The target is DNA polymerase III subunit chi from a Gammaproteobacteria bacterium.

Target sequence: MAVNNEKTKVDFYILSGGDESGYMRYTCRLTEKAYKLKHRIYIHVDNDVKAQQFDELLWTFSQGSFIPHERLNNGMPQSPVVIGYNDTAPEGYGLLINLSKVIPDFYDKFARVAEVVADEDTLRQTSREHFRFYREQGLTPNIHQISL

Starting minibinder sequence: MSEVDRKAIEYLKKNGAEKYIEIFKKIRKYIKDDETLEWYAKLAARQDSNPEFIRKFIKQAEIKGIIVIE

The predicted pose of the binder on its target:
Amino acid sequence: MAVNNEKTKVDFYILSGGDESGYMRYTCRLTEKAYKLKHRIYIHVDNDVKAQQFDELLWTFSQGSFIPHERLNNGMPQSPVVIGYNDTAPEGYGLLINLSKVIPDFYDKFARVAEVVADEDTLRQTSREHFRFYREQGLTPNIHQISL
Amino acid sequence: MSEVDRKAIEYLKKNGAEKYIEIFKKIRKYIKDDETLEWYAKLAARQDSNPEFIRKFIKQAEIKGIIVIE
Repeated sequence: MAVNNEKTKVDFYILSGGDESGYMRYTCRLTEKAYKLKHRIYIHVDNDVKAQQFDELLWTFSQGSFIPHERLNNGMPQSPVVIGYNDTAPEGYGLLINLSKVIPDFYDKFARVAEVVADEDTLRQTSREHFRFYREQGLTPNIHQISL
Repeated sequence: MSEVDRKAIEYLKKNGAEKYIEIFKKIRKYIKDDETLEWYAKLAARQDSNPEFIRKFIKQAEIKGIIVIE
């Protein structure tokens, strides 16, 4: 089965300023915007600890935030936003927000991929590697410069 | 009460999730958009035996000072 990488649209959100807290809160706002635009969103993180942290932050980043979300488990997820670190993606989700150091192998099953890049040297280096990878796949990522 | 509210409550009744109707009414004033209300109704009905998302929502609303748990 051939994968058609030309269908996946990739966006990089390059953050200036802020700390890790600001980076995570920005990602929560990006998630909220996408949810309100009717996207079904899978948020991919490095590990269980990061998944728990983001799950909790998505509840608390804004006083009025009640975005329905859940962590990926062994069952079929039902929420419009799902957070996980697994090697497989849930079915029926169109936007991948990647917060992981690794681009998951399933990235091309999504119509859109968002990479969020914190203002930190090692994460910027990882982001450059991700950007190169997408270009090597024949994709042309869009770049968004964000001042925090 | 909006049409979406009535449909959400009816959905809870039809799916055996009546135990959450009163909690749903309490959280309604803090959920501003209809799509989010519909998601909460669907999720409550899906998890009618032990709904993790309702417990998380209630706990967060309590922490935020929006509701008081009896």

All structures and binding outcomes described here come from prediction rather than experiment.

Trial 1 tests W39Y+Y40Q+D48S in binder helix 3. Trp39 rests against target Tyr35, Pro68, Ser79 and Pro80, while binder Tyr40 contacts target Phe66 and Pro68 and hydrogen-bonds to the Phe66 backbone. Binder Asp48 has no stable contact. Predicted affinity is maintained, and the starting design remains the best design so far. Tyr39 keeps both prolines and hydrogen-bonds to target Arg40, and binder Gln40 preserves the backbone bond, which may offset the reduced packing.

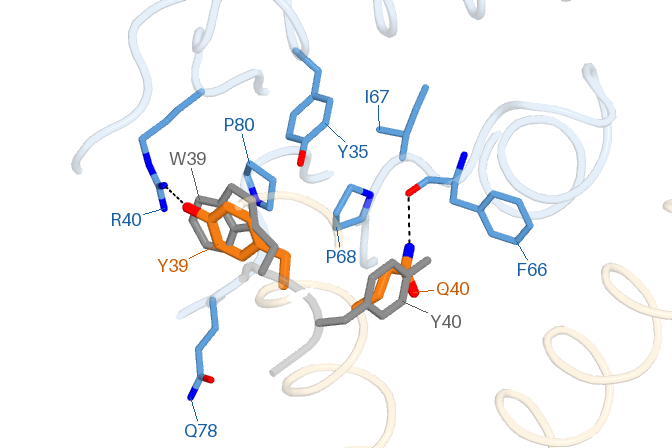
W39Y+Y40Q near target Arg40, Phe66, Pro68 and Pro80, with old side chains in gray, new ones in orange and target residues in blue. Each close-up shows one of several predicted models, with close polar atoms joined by dashes; the text counts only contacts that most of the models share.

Trial 2 tests E35A+L43F+K64L. Binder Glu35 forms a salt bridge with target Lys38, and binder Leu43 touches target Gln78. In helix 4, binder Lys64 hydrogen-bonds to the backbone of target Trp59, Ser62, Gln63 and Ser65. The combination is predicted to be unfavorable and is dropped. No reliable binding arrangement emerges, so the individual effects cannot be traced.

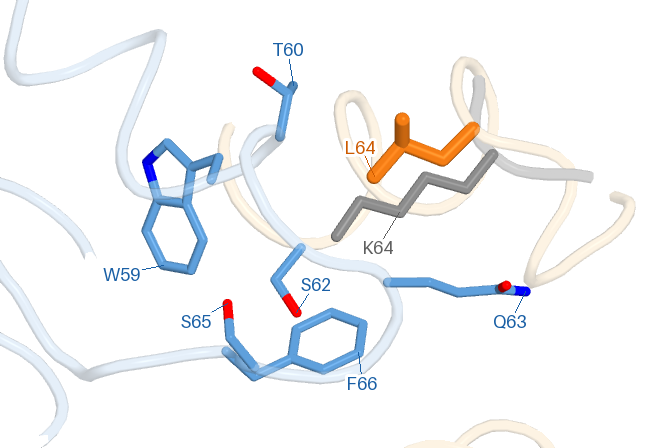
K64L near target Trp59, Ser62, Gln63 and Ser65.

Trial 3 tests K64A alone, replacing the same backbone-bonding lysine. Carrying K64A, the design is expected to bind more weakly than the best design so far. Its placement on the target is uncertain. A lysine ammonium group suits a cluster of backbone carbonyls, and alanine presumably leaves this target loop without an anchor.

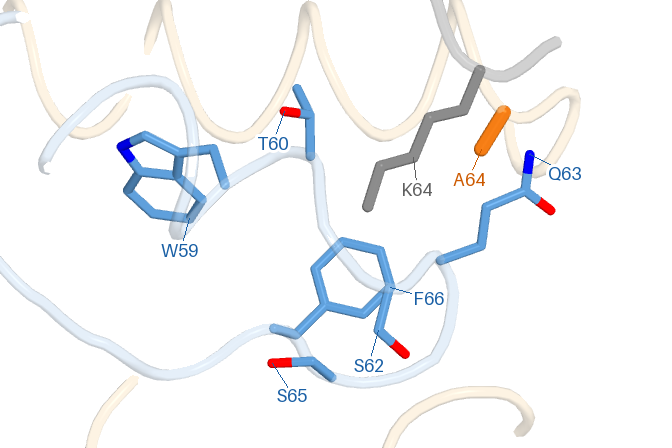
K64A beside target Trp59, Ser62, Gln63 and Ser65.

Trial 4 tests R46W in helix 3, where binder Arg46 forms a salt bridge with target Glu70 and lies against target Gln78. Modelled binding is on par with the best design so far, and arginine stays. Trp46 retains the Gln78 contact, while binder Asn50 gains a hydrogen bond to Glu70, possibly compensating for the lost ion pair.

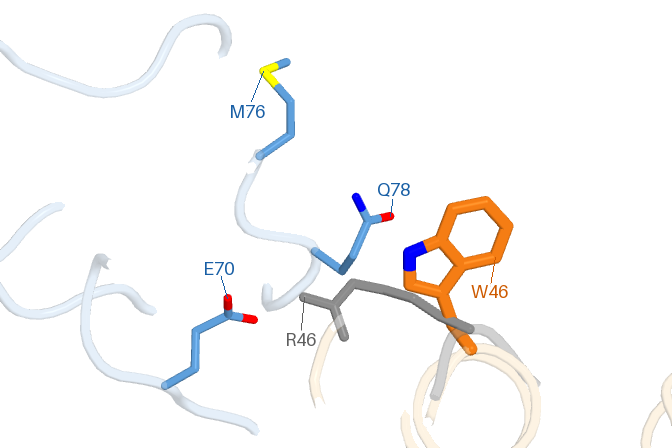
R46W near target Glu70, Met76 and Gln78.

Trial 5 tests E35Y, replacing the helix 3 glutamate paired with target Lys38. Predicted affinity improves, and the substitution is carried forward. The new tyrosine lies against target Tyr35 as well as Lys38. Covering an aromatic ring and the hydrocarbon stem of a lysine may be worth more here than a salt bridge, for which water competes.

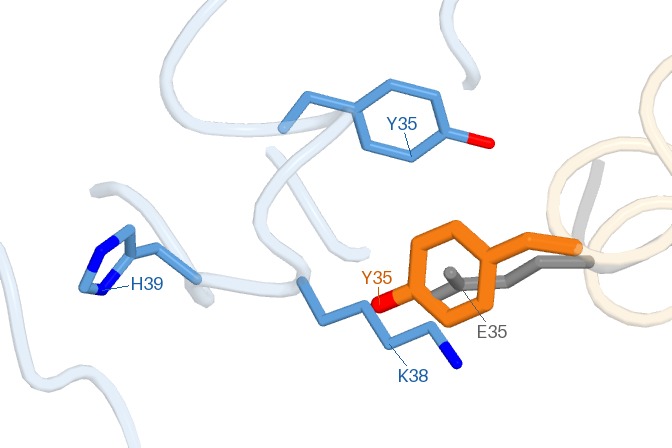
E35Y beside target Tyr35, Lys38 and His39.

Trial 6 tests W39Y alone. Binder Trp39 now contacts target Pro68, Ser79 and Pro80. The substitution is computed to be unfavorable. Tyr39 reaches the prolines but not Ser79, and binder Leu43 loses target Gln78. The larger indole probably covers this loop surface better. The hydrogen bond to target Arg40 seen in trial 1 is absent, which may partly explain the different outcomes.

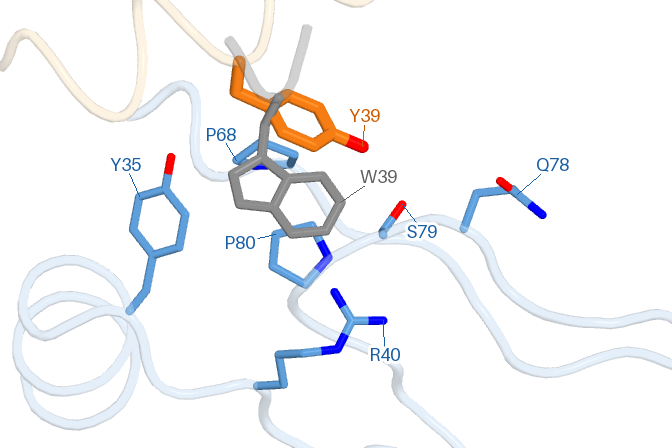
W39Y near target Pro68, Ser79 and Pro80.

Trial 7 tests K56P in helix 4. Binder Lys56 forms a salt bridge with target Asp55 and touches target Trp59. With K56P, the design is expected to bind about as well as the best design so far, which is retained. Pro56 makes no lasting target contact, suggesting that the lysine's interactions contribute little. The contacts do not explain why a helix tolerates proline here.

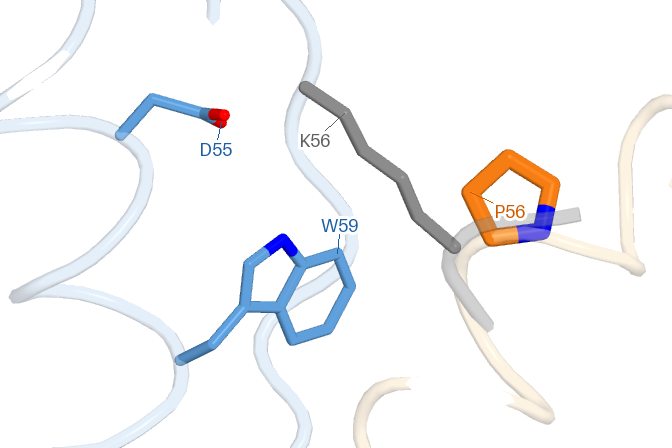
K56P near target Asp55 and Trp59.

Trial 8 tests Y35D+T36W+W39Y. Binder Tyr35 contacts target Tyr35 and Lys38, binder Thr36 hydrogen-bonds to target Tyr35 and touches Pro68, and binder Trp39 covers target Pro68, Ser79 and Pro80. Modelled binding is far looser than for the best design so far. The complex cannot be placed with confidence. Altering these neighbors together may disrupt the face of helix 3, although only W39Y has been tested alone.

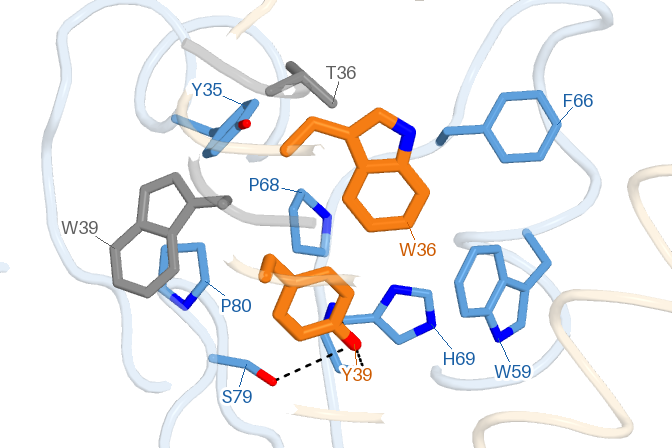
T36W+W39Y near target Tyr35, Phe66, Pro68 and Pro80.

Trial 9 tests L37F+Y40R+I63L. Binder Tyr40 contacts target Phe66 and Pro68 and bonds to the Phe66 backbone, whereas binder Leu37 and Ile63 have no persistent target contacts. Predicted affinity improves greatly, and all three substitutions are carried forward. Binder Arg40 lies along target Trp59 and Pro68 and hydrogen-bonds to the backbone of target Phe66 and Ile67. Binder Phe53 shifts from target Trp59 and Pro68 to Glu70 and Gln78. Arginine's long stem and hydrogen-donating tip plausibly suit this site. However, binder Phe37 and Leu63, though still away from the target, could help through the fold, so the gain belongs to the set.

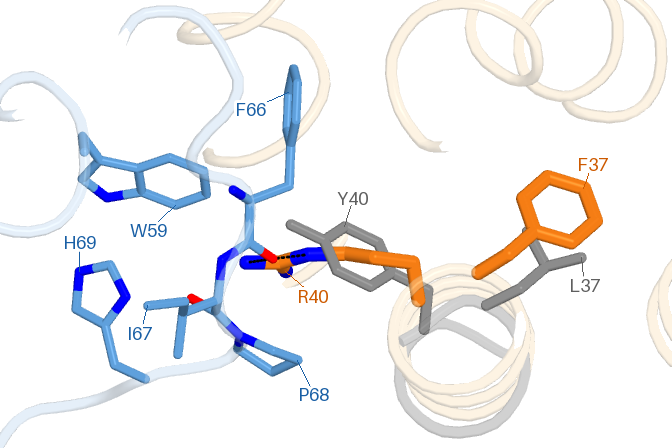
L37F+Y40R with target Trp59, Phe66, Ile67 and Pro68.

Trial 10 tests L43Q+F53V+Q60F. Binder Leu43 touches target Pro68 and Gln78, binder Phe53 touches target Glu70 and Gln78, and binder Gln60 touches target Trp59. The set is predicted to be strongly unfavorable. In the binder, Gln43 hydrogen-bonds to target Ser79 and Phe60 meets target Trp59 and Thr60, but Val53 only grazes the surface. Lost packing around target Gln78, which binder Arg46 also gives up, may outweigh the gains.

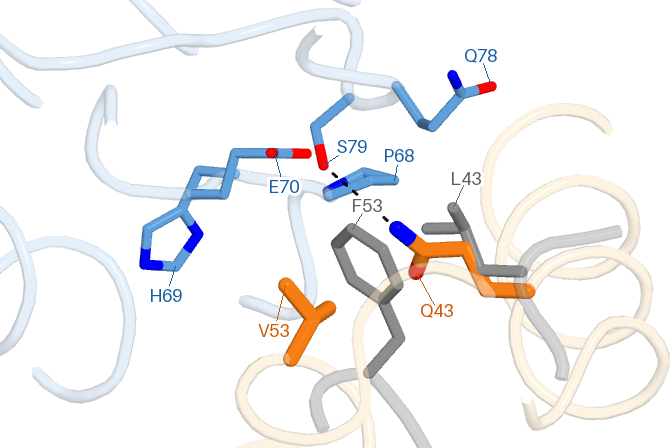
L43Q+F53V near target Pro68, Glu70, Gln78 and Ser79.

Trial 11 tests Y35L+K56M+K64R. Binder Tyr35 lies against target Tyr35 and Lys38, binder Lys56 pairs with target Asp55, and binder Lys64 bonds to the target backbone around Gln63. Carrying these substitutions, the design is expected to bind far more weakly than the best design so far. No dependable pose results. Since position 56 tolerates proline in trial 7, the missing ring at 35 and the bulkier charged group at 64 are the likelier causes.

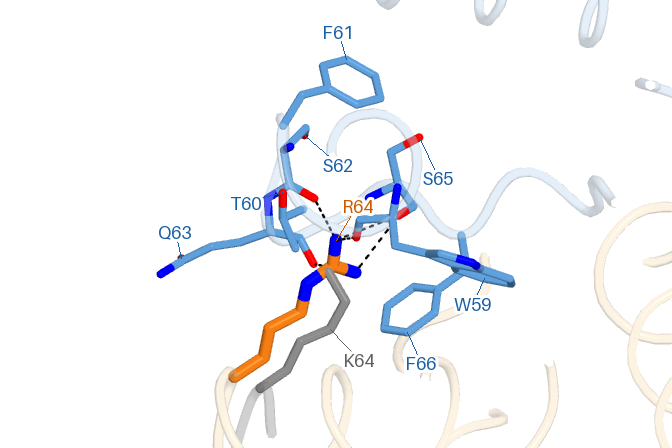
K64R near target Trp59, Ser62, Gln63 and Phe66.

Trial 12 tests I31L in a binder loop, where Ile31 touches target Phe66. Modelled binding is tighter than for the best design so far, and the substitution is carried forward. Leu31 touches the same residue, so the contacts alone do not explain the gain. Moving the side-chain branch farther from the backbone may improve the fit against the ring.

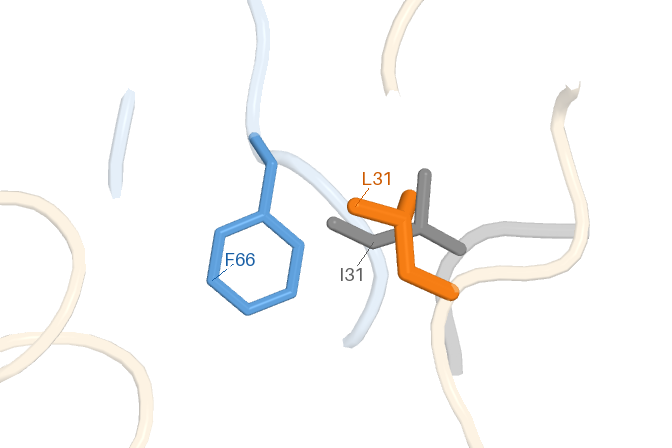
I31L beside target Phe66.

Trial 13 tests A61V in helix 4, where binder Ala61 also lies against target Phe66. Predicted affinity worsens. Although larger, Val61 makes only marginal contact with Phe66, and binder Trp39 loses target Ser79. A branched side chain may fit poorly in this space and nudge the binder out of position.

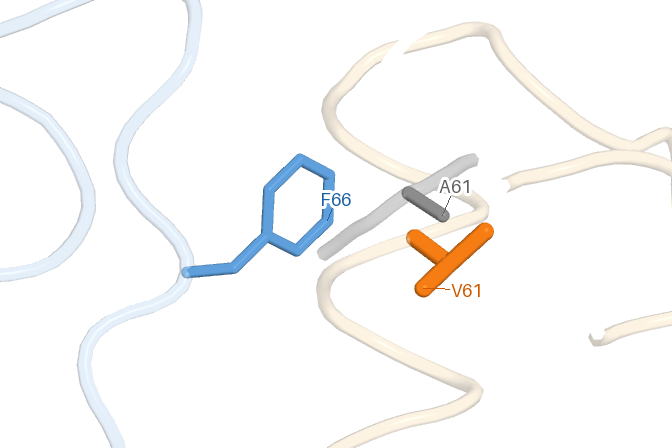
A61V beside target Phe66.

Trial 14 tests L31N, replacing the loop leucine that contacts target Phe66. The substitution is computed to be strongly unfavorable. The binder no longer has a well-defined position on the target. Asparagine resembles leucine in size but is polar, suggesting that the phenyl ring needs a nonpolar partner here.

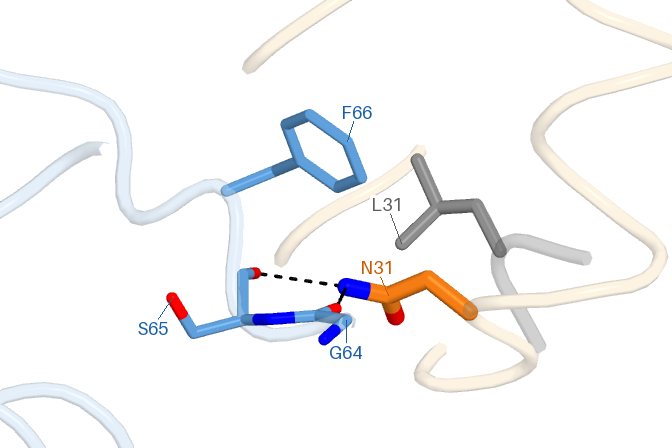
L31N near target Gly64, Ser65 and Phe66.

Trial 15 tests Y35F+L43A+K56V. Binder Tyr35 contacts target Tyr35 and Lys38, binder Leu43 contacts target Pro68 and Gln78, and binder Lys56 now only brushes target Trp59. With this set, the design is expected to bind far more weakly than the best design so far. The pose is too uncertain for contacts to be assigned. The lost hydroxyl, the shortened side chain at 43 and valine's low helix preference could each contribute.

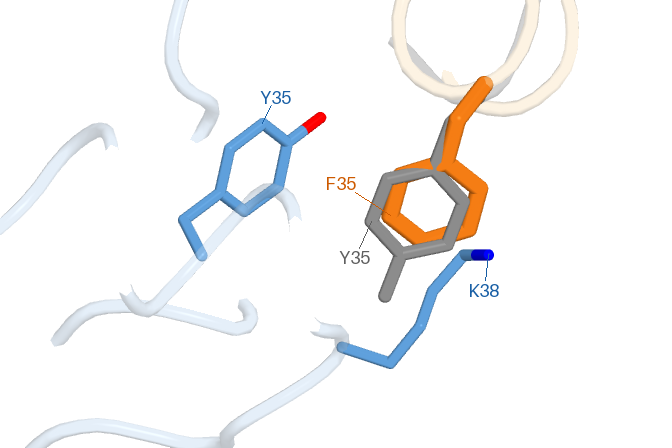
Y35F beside target Tyr35 and Lys38.

Trial 16 tests K64M. Binder Lys64 bonds to the backbone of target Trp59, Ser62, Gln63 and Ser65 and rests on target Phe66. Modelled binding is far looser than for the best design so far. Met64 fits against target Gln63, Gly64 and Phe66, but the hydrogen bonds disappear. Because methionine approximates lysine's length without its ammonium group, this points to the charged tip as the important feature, consistent with K64A.

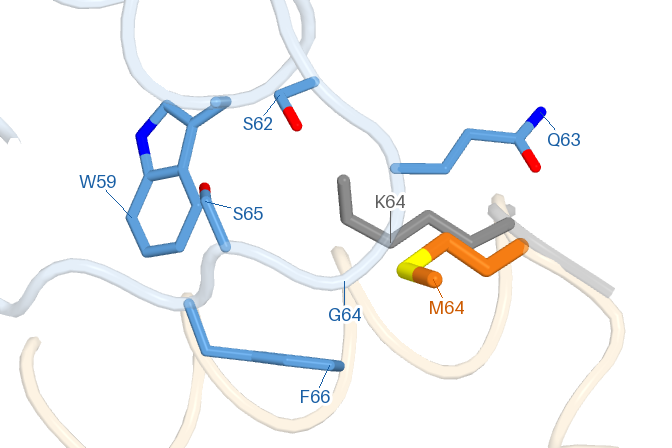
K64M near target Gln63, Gly64, Ser65 and Phe66.

Trial 17 tests D5E+Y35E+R40M. Binder Asp5, in helix 1, has no stable target contact, and binder Tyr35 covers target Tyr35 and Lys38. Binder Arg40 touches target Trp59 and Pro68 and bonds to the backbone of target Phe66 and Ile67. Predicted affinity declines. Binder Glu35 restores the Lys38 salt bridge but loses the aromatic contact, and binder Met40 touches Phe66 and Pro68 without hydrogen bonds. Reversing E35Y probably contributes, while the cost of R40M cannot be separated.

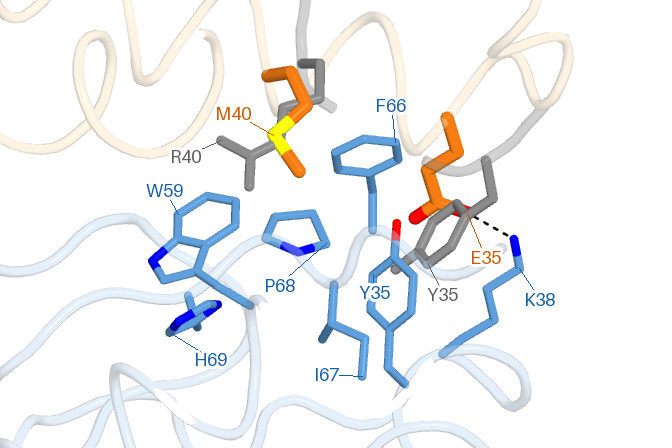
Y35E+R40M near target Tyr35, Lys38, Phe66, Ile67 and Pro68.

Trial 18 tests I66L, at a binder loop residue that touches target Phe66. The substitution has no appreciable predicted effect and is not adopted. Binder Leu66 keeps the contact, suggesting that this position accepts either aliphatic shape.

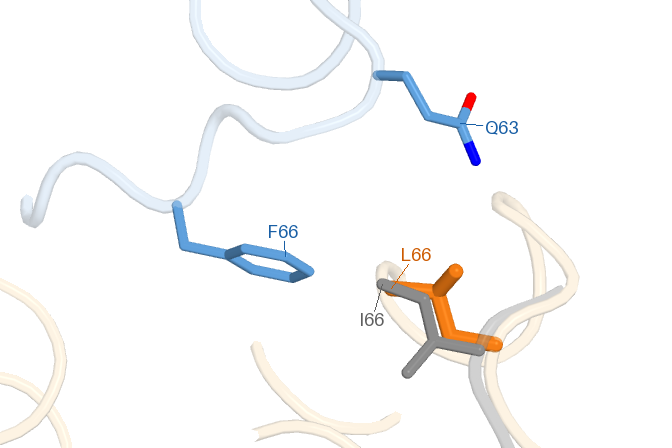
I66L near target Gln63 and Phe66.

Trial 19 tests L31V, again replacing the leucine against target Phe66. Carrying L31V, the design is expected to bind far more weakly than the best design so far. Val31 still touches Phe66, while binder Trp39 loses target Ser79. These modest changes do not fully explain so large an effect. The preference for leucine over both isoleucine and valine suggests that reach and branching matter alongside hydrophobicity.

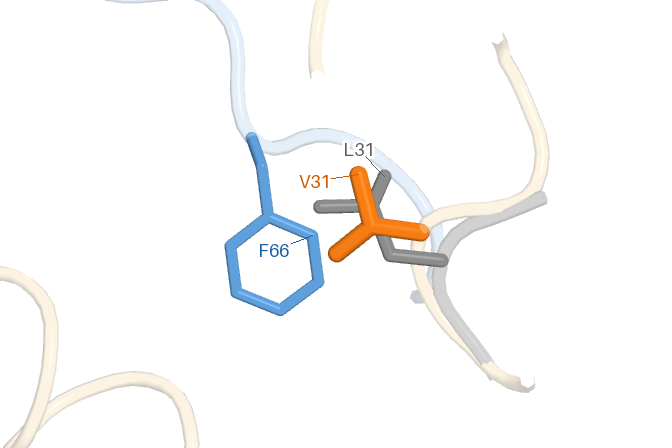
L31V beside target Phe66.

The best design overall, obtained in trial 12, carries I31L+E35Y+L37F+Y40R+I63L. Its interface is confidently modelled, and its predicted binding is far better than that of the starting design.

Final sequence: MSEVDRKAIEYLKKNGAEKYIEIFKKIRKYLKDDYTFEWRAKLAARQDSNPEFIRKFIKQAELKGIIVIE

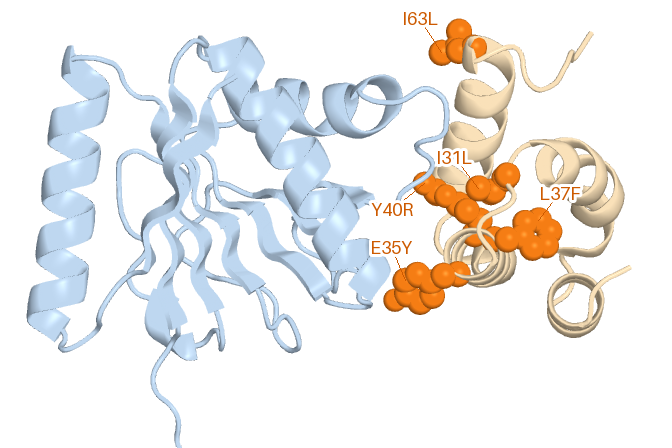
The final complex, with the target in pale blue, the binder in pale orange and side chains that differ from the start as orange spheres.

The predictions favor a binder that donates hydrogen bonds to the target backbone between Trp59 and Ile67 while surrounding target Phe66 with nonpolar side chains. Binder Lys64 is the best-supported donor, and binder Arg40 supplies further bonds, although its benefit is seen only together with Phe37 and Leu63. Around target Phe66, the preferred binder residues are leucine at 31, a small alanine at 61 and either isoleucine or leucine at 66. Along helix 3, the models favor tyrosine at 35 against target Tyr35 and Lys38, and tryptophan at 39 across target Pro68, Ser79 and Pro80. Bulky nonpolar binder residues at 43 and 53 may also help near target Gln78, on the evidence of combined substitutions only.

The predictions disfavor removing the charged tip at binder position 64, placing a polar or beta-branched residue at 31, enlarging 61 to valine, or shrinking the ring at 39 on its own. By contrast, the starting salt bridges from binder positions 35, 46 and 56 can each be given up without a predicted loss of affinity.